The starting design is a 75-residue minibinder with three helices, set against a mostly helical surface of the MazG nucleotide pyrophosphohydrolase from Petrotoga.

Target sequence, possibly one domain of the protein: MKRLRGPKGCDPALSLARRIQENAAAVGFDWVEVKDVLDKVKEEVEELNEAKTQAEVEEEFGDLLFALVNLARFLKIDPEVSLRKASEKFIERFTQMEKAIEKDGKEFEALNLEELDKYWELIKKEEKR

Starting binder: QPSSALPVFREMSNEELEEIIDTLSDIIDLLIEFFRDYARRNPKGSGKAIARLARTRAIRDFLRDIRKDARRALQ

Predicted starting complex, target first:
């Protein structure tokens, strides 16, 4: 007997995860409070930090994403919309970072991630909210 | 005009909200540690390293936004 049904055709991964969680909740398999879901997210991040192989990192990252979709569900946040907005924001900040690096007379590919992070954080602080 | 907060946070006591905020802060700190450790181990200019950093930052930023909303619900 199959209590969980995947949608037919292709679904984006976050929408699929949310659907699976909604179906599990409909048959009584769910968390009670937001704090319980947050504790699960914390556990998954702890496991991600403890992962020793690339395979373990990828598996635990998937578990973290699944837990975050569940957190979004409890908070009534649409995870697909949220990710789209974050992606668009990333593109804009990346463009501003490229311009700042060029203005300083530097080559983007010559910078390491720590140097790029400095530009990123500077751009973030300069944004008006 | 008051700022809106997520409905679930508006119904919590300050004690409950502080516990949520503390847990989010712990999670964010653990992700920042992951960021720094991962960045140190990856060669600069690697497309995979940049893509992984972006995904981890998106998660961190999502959690920071939730924490900000929980803080706005405090009285």
């Amino acid at each position: 007997m199959k209590r969980l049904r995947g949608p037919k055709g292709c679904d984006p991964a976050l929408s699929l995860a949310r659907r699976i969680q909604e179906n599990a909740a409909a048959v009584g398999f769910d968390w009670v409070e937001v704090k319980d879901v947050l504790d699960k997210v914390k556990e998954e991040v702890e496991e991600l930090n403890e992962a020793k192989t690339q395979a373990e990192v990828e598996e635990e990252f998937g578990d973290l994403l699944f837990a975050l979709v569940n957190l979004a569900r409890f908070l009534k946040i649409d995870p697909e919309v949220s990710l789209r907005k974050a992606s668009e924001k990333f593109i804009e900040r990346f463009t501003q970072m490229e311009k700042a690096i060029e203005k300083d007379g530097k080559e983007f590919e010559a910078l390491n991630l720590e140097e790029l992070d400095k530009y990123w954080e500077l751009i973030k602080k300069e944004e008006k909210r | 005009q008051p700022s809106s907060a997520l409905p679930v946070f508006r119904e919590m006591s300050n004690e409950e909200l502080e516990e949520i905020i503390d847990t989010l802060s712990d999670i964010i700190d653990l992700l920042i540690e992951f960021f720094r450790d991962y960045a140190r181990r990856n060669p600069k200019g690697s497309g995979k390293a940049i893509a992984r950093l972006a995904r981890t930052r998106a998660i961190r930023d999502f959690l920071r936004d939730i924490r900000k909303d929980a803080r706005r619900a405090l009285q």

Helix 1 of the binder rests L6, V8 and F9 on a hydrophobic patch formed by target V34, L75 and I77. Helix 2 follows a target helix, laying I20, T23, L24, I27, L30, L31 and F34 along the stretch from target K35 to N49. Helix 3 brings I59, F62 and I66 against target F61, L68, L71, L75 and I77. Several salt bridges accompany this packing, including binder D26 to target K42 and binder R57 to target D117.

Every structure and effect described here comes from comparing computed models, with nothing measured. Each design is made from the best one so far, called the reference, and judged against it.

The first design carries L63K, in helix 3, where the leucine only grazes target L68 and L71. Due to L63K, the predicted interaction is severely undermined, and the starting design remains the reference. The variant cannot be placed on the target with confidence, so the lysine's contacts are unknown. Although the leucine makes little contact, its target neighbours are nonpolar, and a charge there is probably costly to bury.

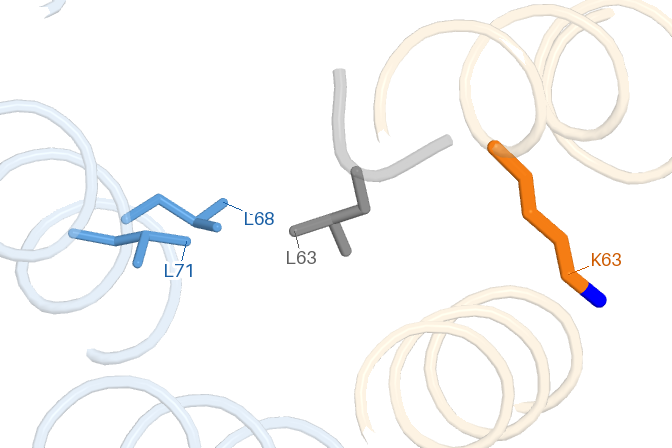
L63K near target L68 and L71, with the variant laid onto the earlier pose and the old side chain in gray, the new one in orange and target residues in blue. These views use one predicted model apiece and draw its polar contacts as dashes; some don't hold up in repeat predictions, and the text doesn't count them.

L24W changes a helix 2 leucine that sits against target L38. With this mutation, the binder is expected to hold the target far more loosely, so L24 stays. No reliable binding arrangement emerges. A plausible explanation is that the bulky indole does not fit the space a leucine fills, and disturbs either the interface or the binder's own helix packing.

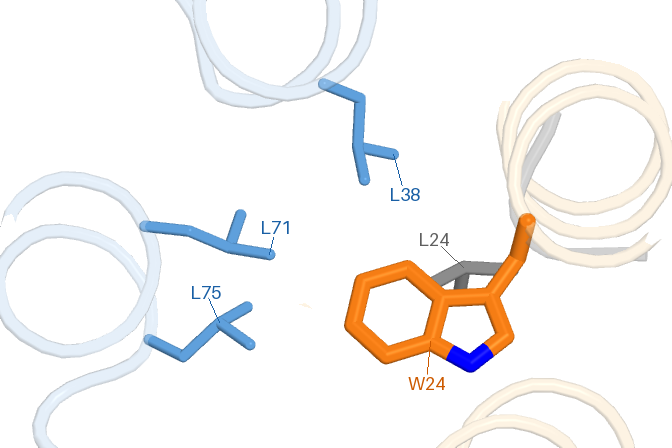
L24W with target L38, L71 and L75.

A54V enlarges a helix 3 alanine that lies against target F90. Applied to the reference, it is about neutral for predicted binding and is not kept. The valine still meets F90. Elsewhere, binder Y38 gains a hydrogen bond to target Q54, binder R60 loses its salt bridge to target E121, and binder R64 is no longer close to the like charge of target K124. The site seems to have room for a slightly larger side chain without rewarding it.

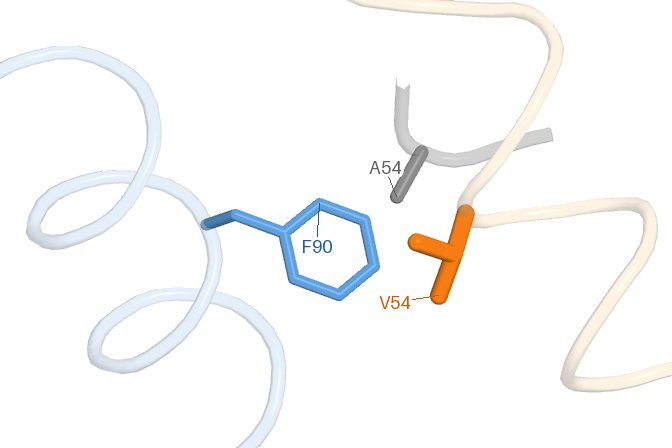
A54V beside target F90.

I66F puts an aromatic ring in helix 3, where the isoleucine contacts target L71 and L75. In the I66F variant, computed recognition of the target is far poorer than in the reference, and the mutation is dropped. The modelled complex is too uncertain to read contacts from. As at position 24, a large, rigid ring may be unable to settle into a space suited to an aliphatic side chain.

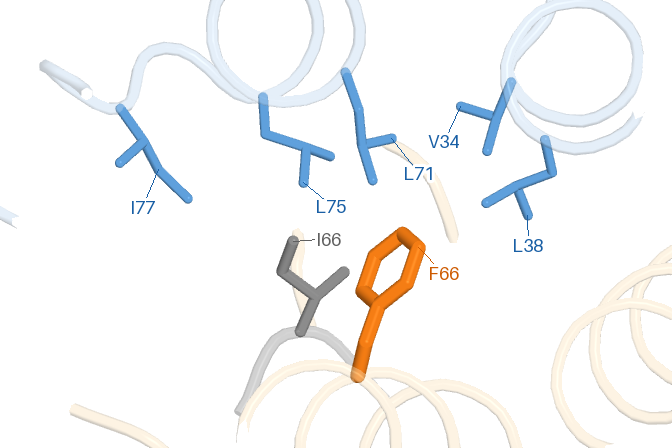
I66F among target V34, L38, L71, L75 and I77.

L30F replaces a helix 2 leucine that touches target V45 and makes a backbone hydrogen bond with target N49. The mutation undermines the modelled interaction, and the reference stands. The phenylalanine keeps the V45 contact, but the hydrogen bond is gone and binder I59 comes away from target L68. The ring may shift the binder enough to loosen packing on another helix.

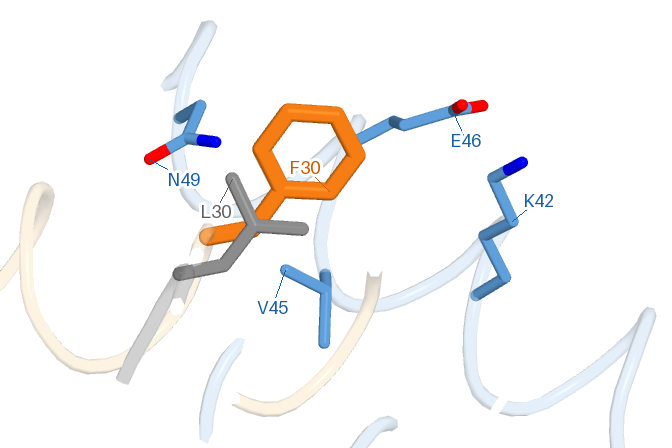
L30F with target K42, V45, E46 and N49.

R40T changes a helix 2 arginine that forms a salt bridge with target E114. This binder is predicted to hold the target much as the reference does, and R40 is retained. The threonine finds no lasting partner, and the bridge from binder R60 to target E121 also goes. Meanwhile, binder F34 and Y38 add contacts with target N49, Q54 and V57, and binder R60 and R64 no longer crowd target K124. Either these changes offset one another or the bridges contribute little.

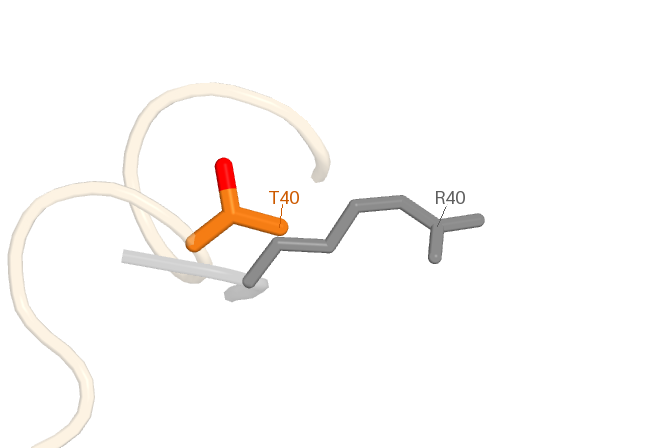
R40T, with the old binder laid onto the new pose and no target residue near enough to draw.

R10L falls in helix 1, at an arginine with no consistent target contact. Applied to the reference, it favors binding in the prediction, and this design becomes the new reference. The leucine does not engage the target either, but its neighbours rearrange. Binder A5 now meets target L75, and binder V8 trades target V34 for L75 and K76, while binder L6 leaves target L75 and I77. The benefit is probably indirect, arising from how helix 1 is seated.

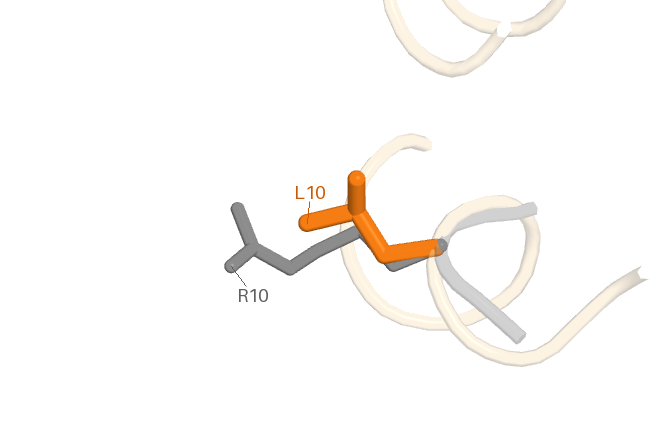
R10L, with no target residue close enough to be shown.

R52I, made on the R10L background, replaces a helix 3 arginine that also lacks a stable partner on the target. In this variant, predicted recognition improves over the reference, and R10L/R52I is carried forward. The isoleucine nestles against target V57 and F61. Binder R41 gains a hydrogen bond to the backbone of target K52 and binder F62 reaches target S82, though binder I27 loses target L38. The likely reason for the gain is that a branched nonpolar side chain covers a hydrophobic surface that the arginine leaves unused.

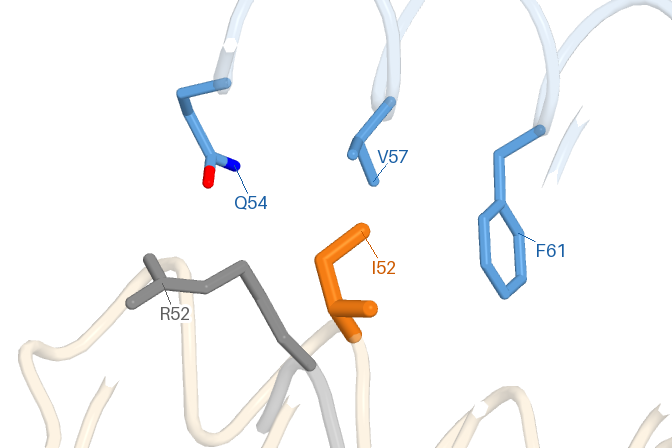
R52I with target Q54, V57 and F61.

E16R reverses the charge of a helix 2 glutamate lying close to another negative residue, target E33. The computed interaction is essentially undisturbed by the swap, which is not adopted. The arginine does form a salt bridge with E33. Turning repulsion into attraction may count for little here because water can screen both pairings.

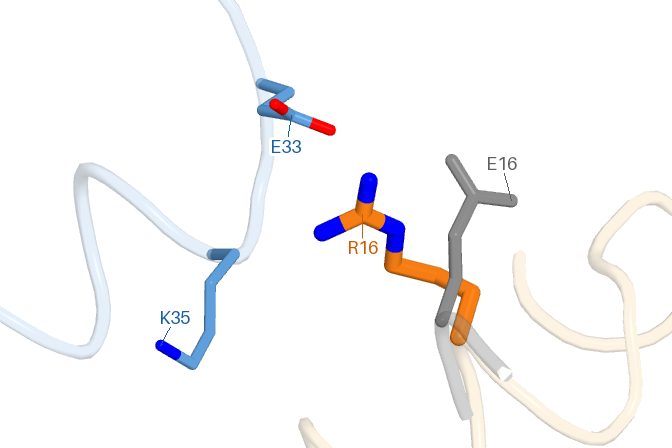
E16R near target E33 and K35.

A58I alters a helix 3 alanine that just brushes target A86. With A58I, the binder is expected to bind about as tightly as the reference, so the alanine stays. The isoleucine makes fuller contact with A86, but the added packing against so small a side chain may be too modest to matter.

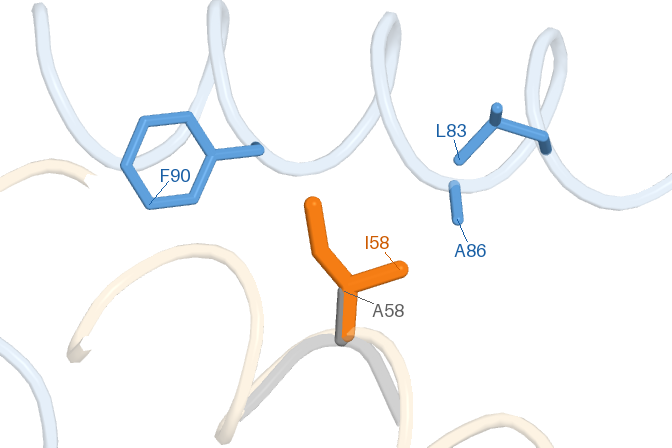
A58I with target L83, A86 and F90.

Q1N shortens the binder's N-terminal residue, which has no persistent contact with the target. Applied to the reference, it is predicted to be binding-neutral and is left out. The asparagine is similarly unengaged, as might be expected when one amide replaces another at a chain end that is probably mobile.

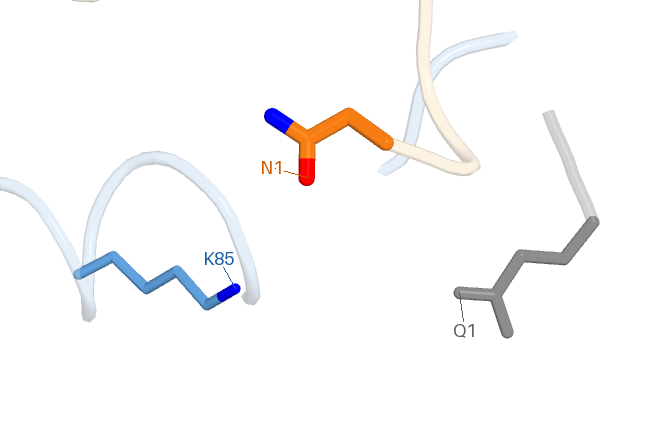
Q1N and target K85, with the old binder laid onto the new pose.

L31N puts a polar side chain in place of a helix 2 leucine that leans on target V45. In the L31N variant, modelled recognition is roughly equal to that of the reference, which keeps its leucine. The asparagine hardly reaches V45, binder L30 picks up target E46, and binder I52 loses target V57. Position 31 appears to carry little of the interface, perhaps because its neighbour L30 also covers target V45.

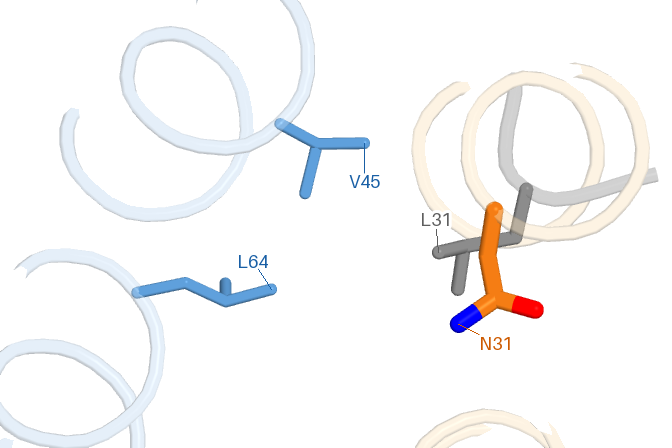
L31N with target V45 and L64.

R55M changes a helix 3 arginine that lies against target F61. Due to R55M, the predicted interaction is reinforced, and the reference becomes R10L/R52I/R55M. The methionine keeps F61 and also reaches target L83. Binder K44 gains a hydrogen bond to the backbone of target A110, while the one from binder R41 to target K52 disappears. Methionine probably suits this nonpolar site because it offers a long, flexible chain without a charge to bury.

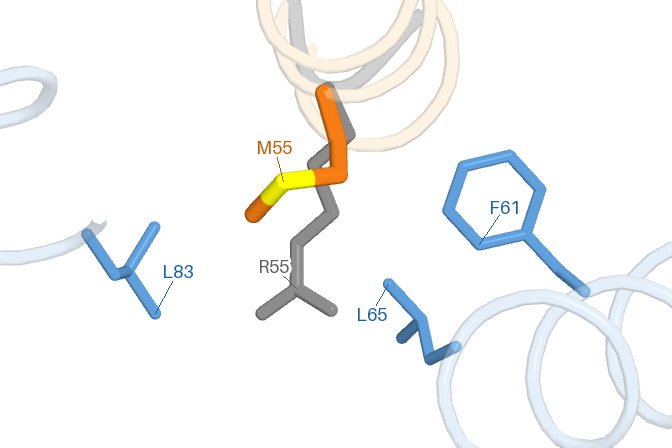
R55M among target F61, L65 and L83.

E16R is now made on this new reference, where the binder's glutamate still sits near target E33. The resulting binder is predicted to bind much like the reference, and E16 stays. The salt bridge to E33 forms again, while binder I20 loses target V34 and binder K44 loses its bond to target A110. The same result on two backgrounds suggests that this charge pair has little influence.

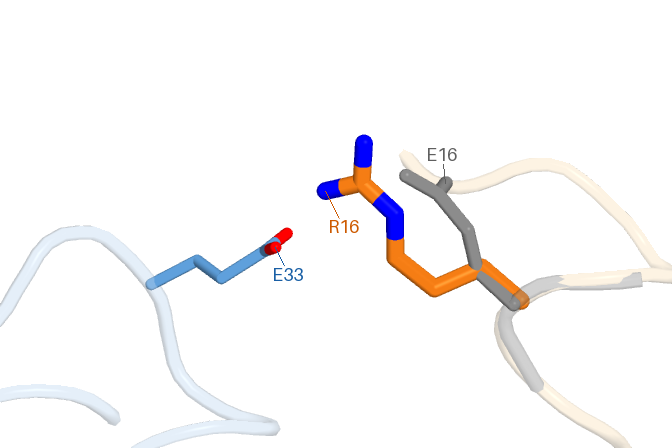
E16R beside target E33.

S3L lies in the binder's N-terminal loop, where the serine makes glancing contact with target I77 and D78. Applied to the reference, it leaves computed binding about where it is and is not taken up. The leucine only skims I77, and binder R57 loses a salt bridge to target E121. A hydrophobic side chain probably gains little on a loop that does not hold it against the target.

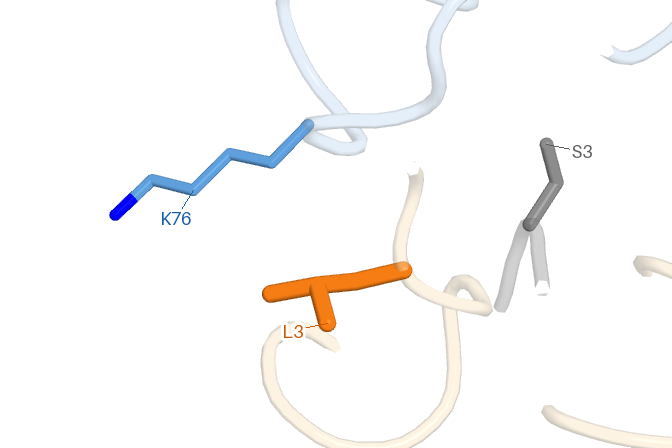
S3L and target K76, with the old binder laid onto the new pose.

R36I replaces a helix 2 arginine that is only just in reach of target E114. In the R36I variant, predicted recognition is on a par with the reference, which is unchanged. The isoleucine has no regular target contact, and the bond from binder K44 to target A110 is lost. Unlike the same substitution at position 52, this one seems to find no nonpolar target surface to cover.

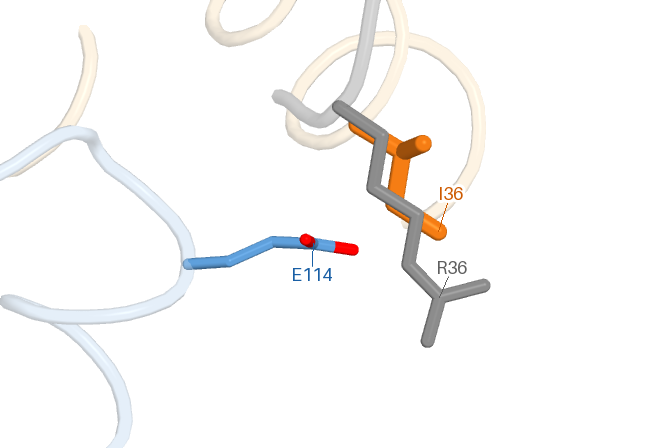
R36I near target E114.

L30I returns to the leucine that touches target V45 and shares a backbone hydrogen bond with target N49. This mutation leaves the modelled interaction largely undisturbed, and L30 is kept. The isoleucine rests on both V45 and N49, and binder I27 joins it on V45. The backbone bonds from binder positions 30 and 34 to N49 are lost, as is the contact of binder I20 with target V34. Since isoleucine and phenylalanine both give up the bond at position 30, the cost of L30F more likely comes from the ring's size or shape.

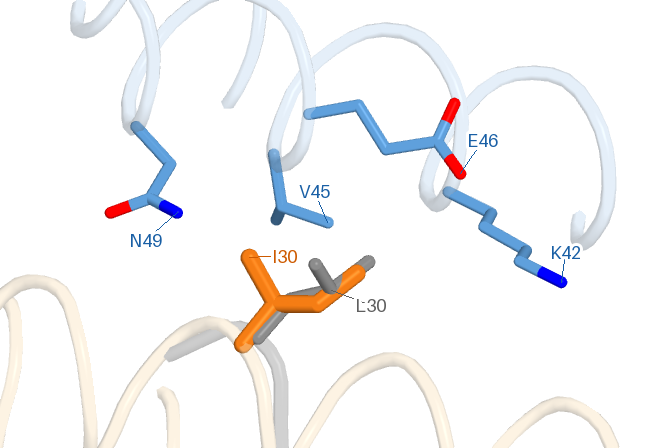
L30I with target K42, V45, E46 and N49.

R60F changes a helix 3 arginine that pairs with target E121 while sitting near the positive charge of target K124. With R60F, the binder is expected to hold the target about as well as the reference, and the mutation is not kept. The phenylalanine makes no sustained target contact. Binder M55 gains target L65, while binder F34, K44 and I52 lose contacts with target N49, A110 and V57, respectively. Removing an attraction and a repulsion together may roughly cancel out.

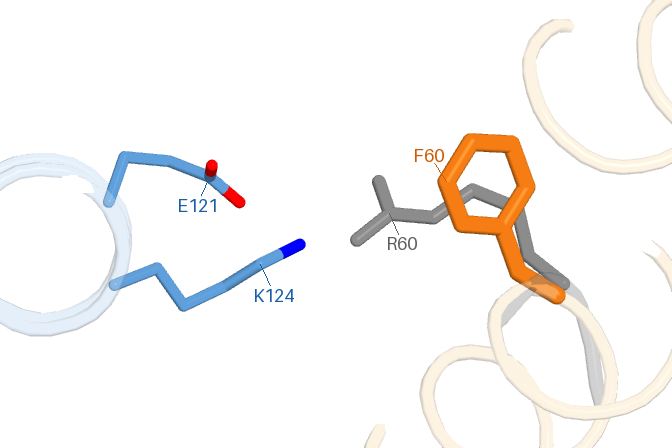
R60F with target E121 and K124.

The best design overall is R10L/R52I/R55M. Its predicted binding is far better than that of the starting design, and its interface is modelled with confidence.

Final binder: QPSSALPVFLEMSNEELEEIIDTLSDIIDLLIEFFRDYARRNPKGSGKAIAILAMTRAIRDFLRDIRKDARRALQ

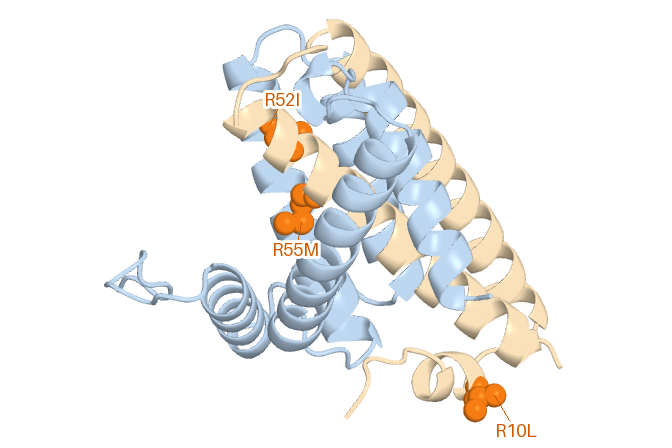
The whole final complex, with the target in pale blue, the binder in pale orange and the side chains of R10L/R52I/R55M as orange spheres.

Against this target, the predictions favor a binder that covers the hydrophobic surfaces with nonpolar side chains of fitting size. The clearest direct gains are in helix 3, where isoleucine at 52 and methionine at 55 join I59 around target F61 and extend the packing to target V57 and L83. Along helix 2, binder I20, L24, I27, L30 and F34 follow the target's ridge of L38, V41, V45 and L48, while binder V8, F9 and I66 gather on target L75. Leucine is also preferred to arginine at binder position 10, apparently through the seating of helix 1.

The predictions also favor keeping binder positions 24, 30, 63 and 66 aliphatic. The changes to avoid are tryptophan at 24, lysine at 63 and phenylalanine at 66, all with large predicted losses, and phenylalanine at 30, with a smaller one. Binder positions 31, 54 and 58 tolerate the replacements tried. Little is expected from making or removing salt bridges at binder positions 16, 40 and 60, or from adding hydrophobic side chains at 3 and 36, where they find almost nothing on the target to cover.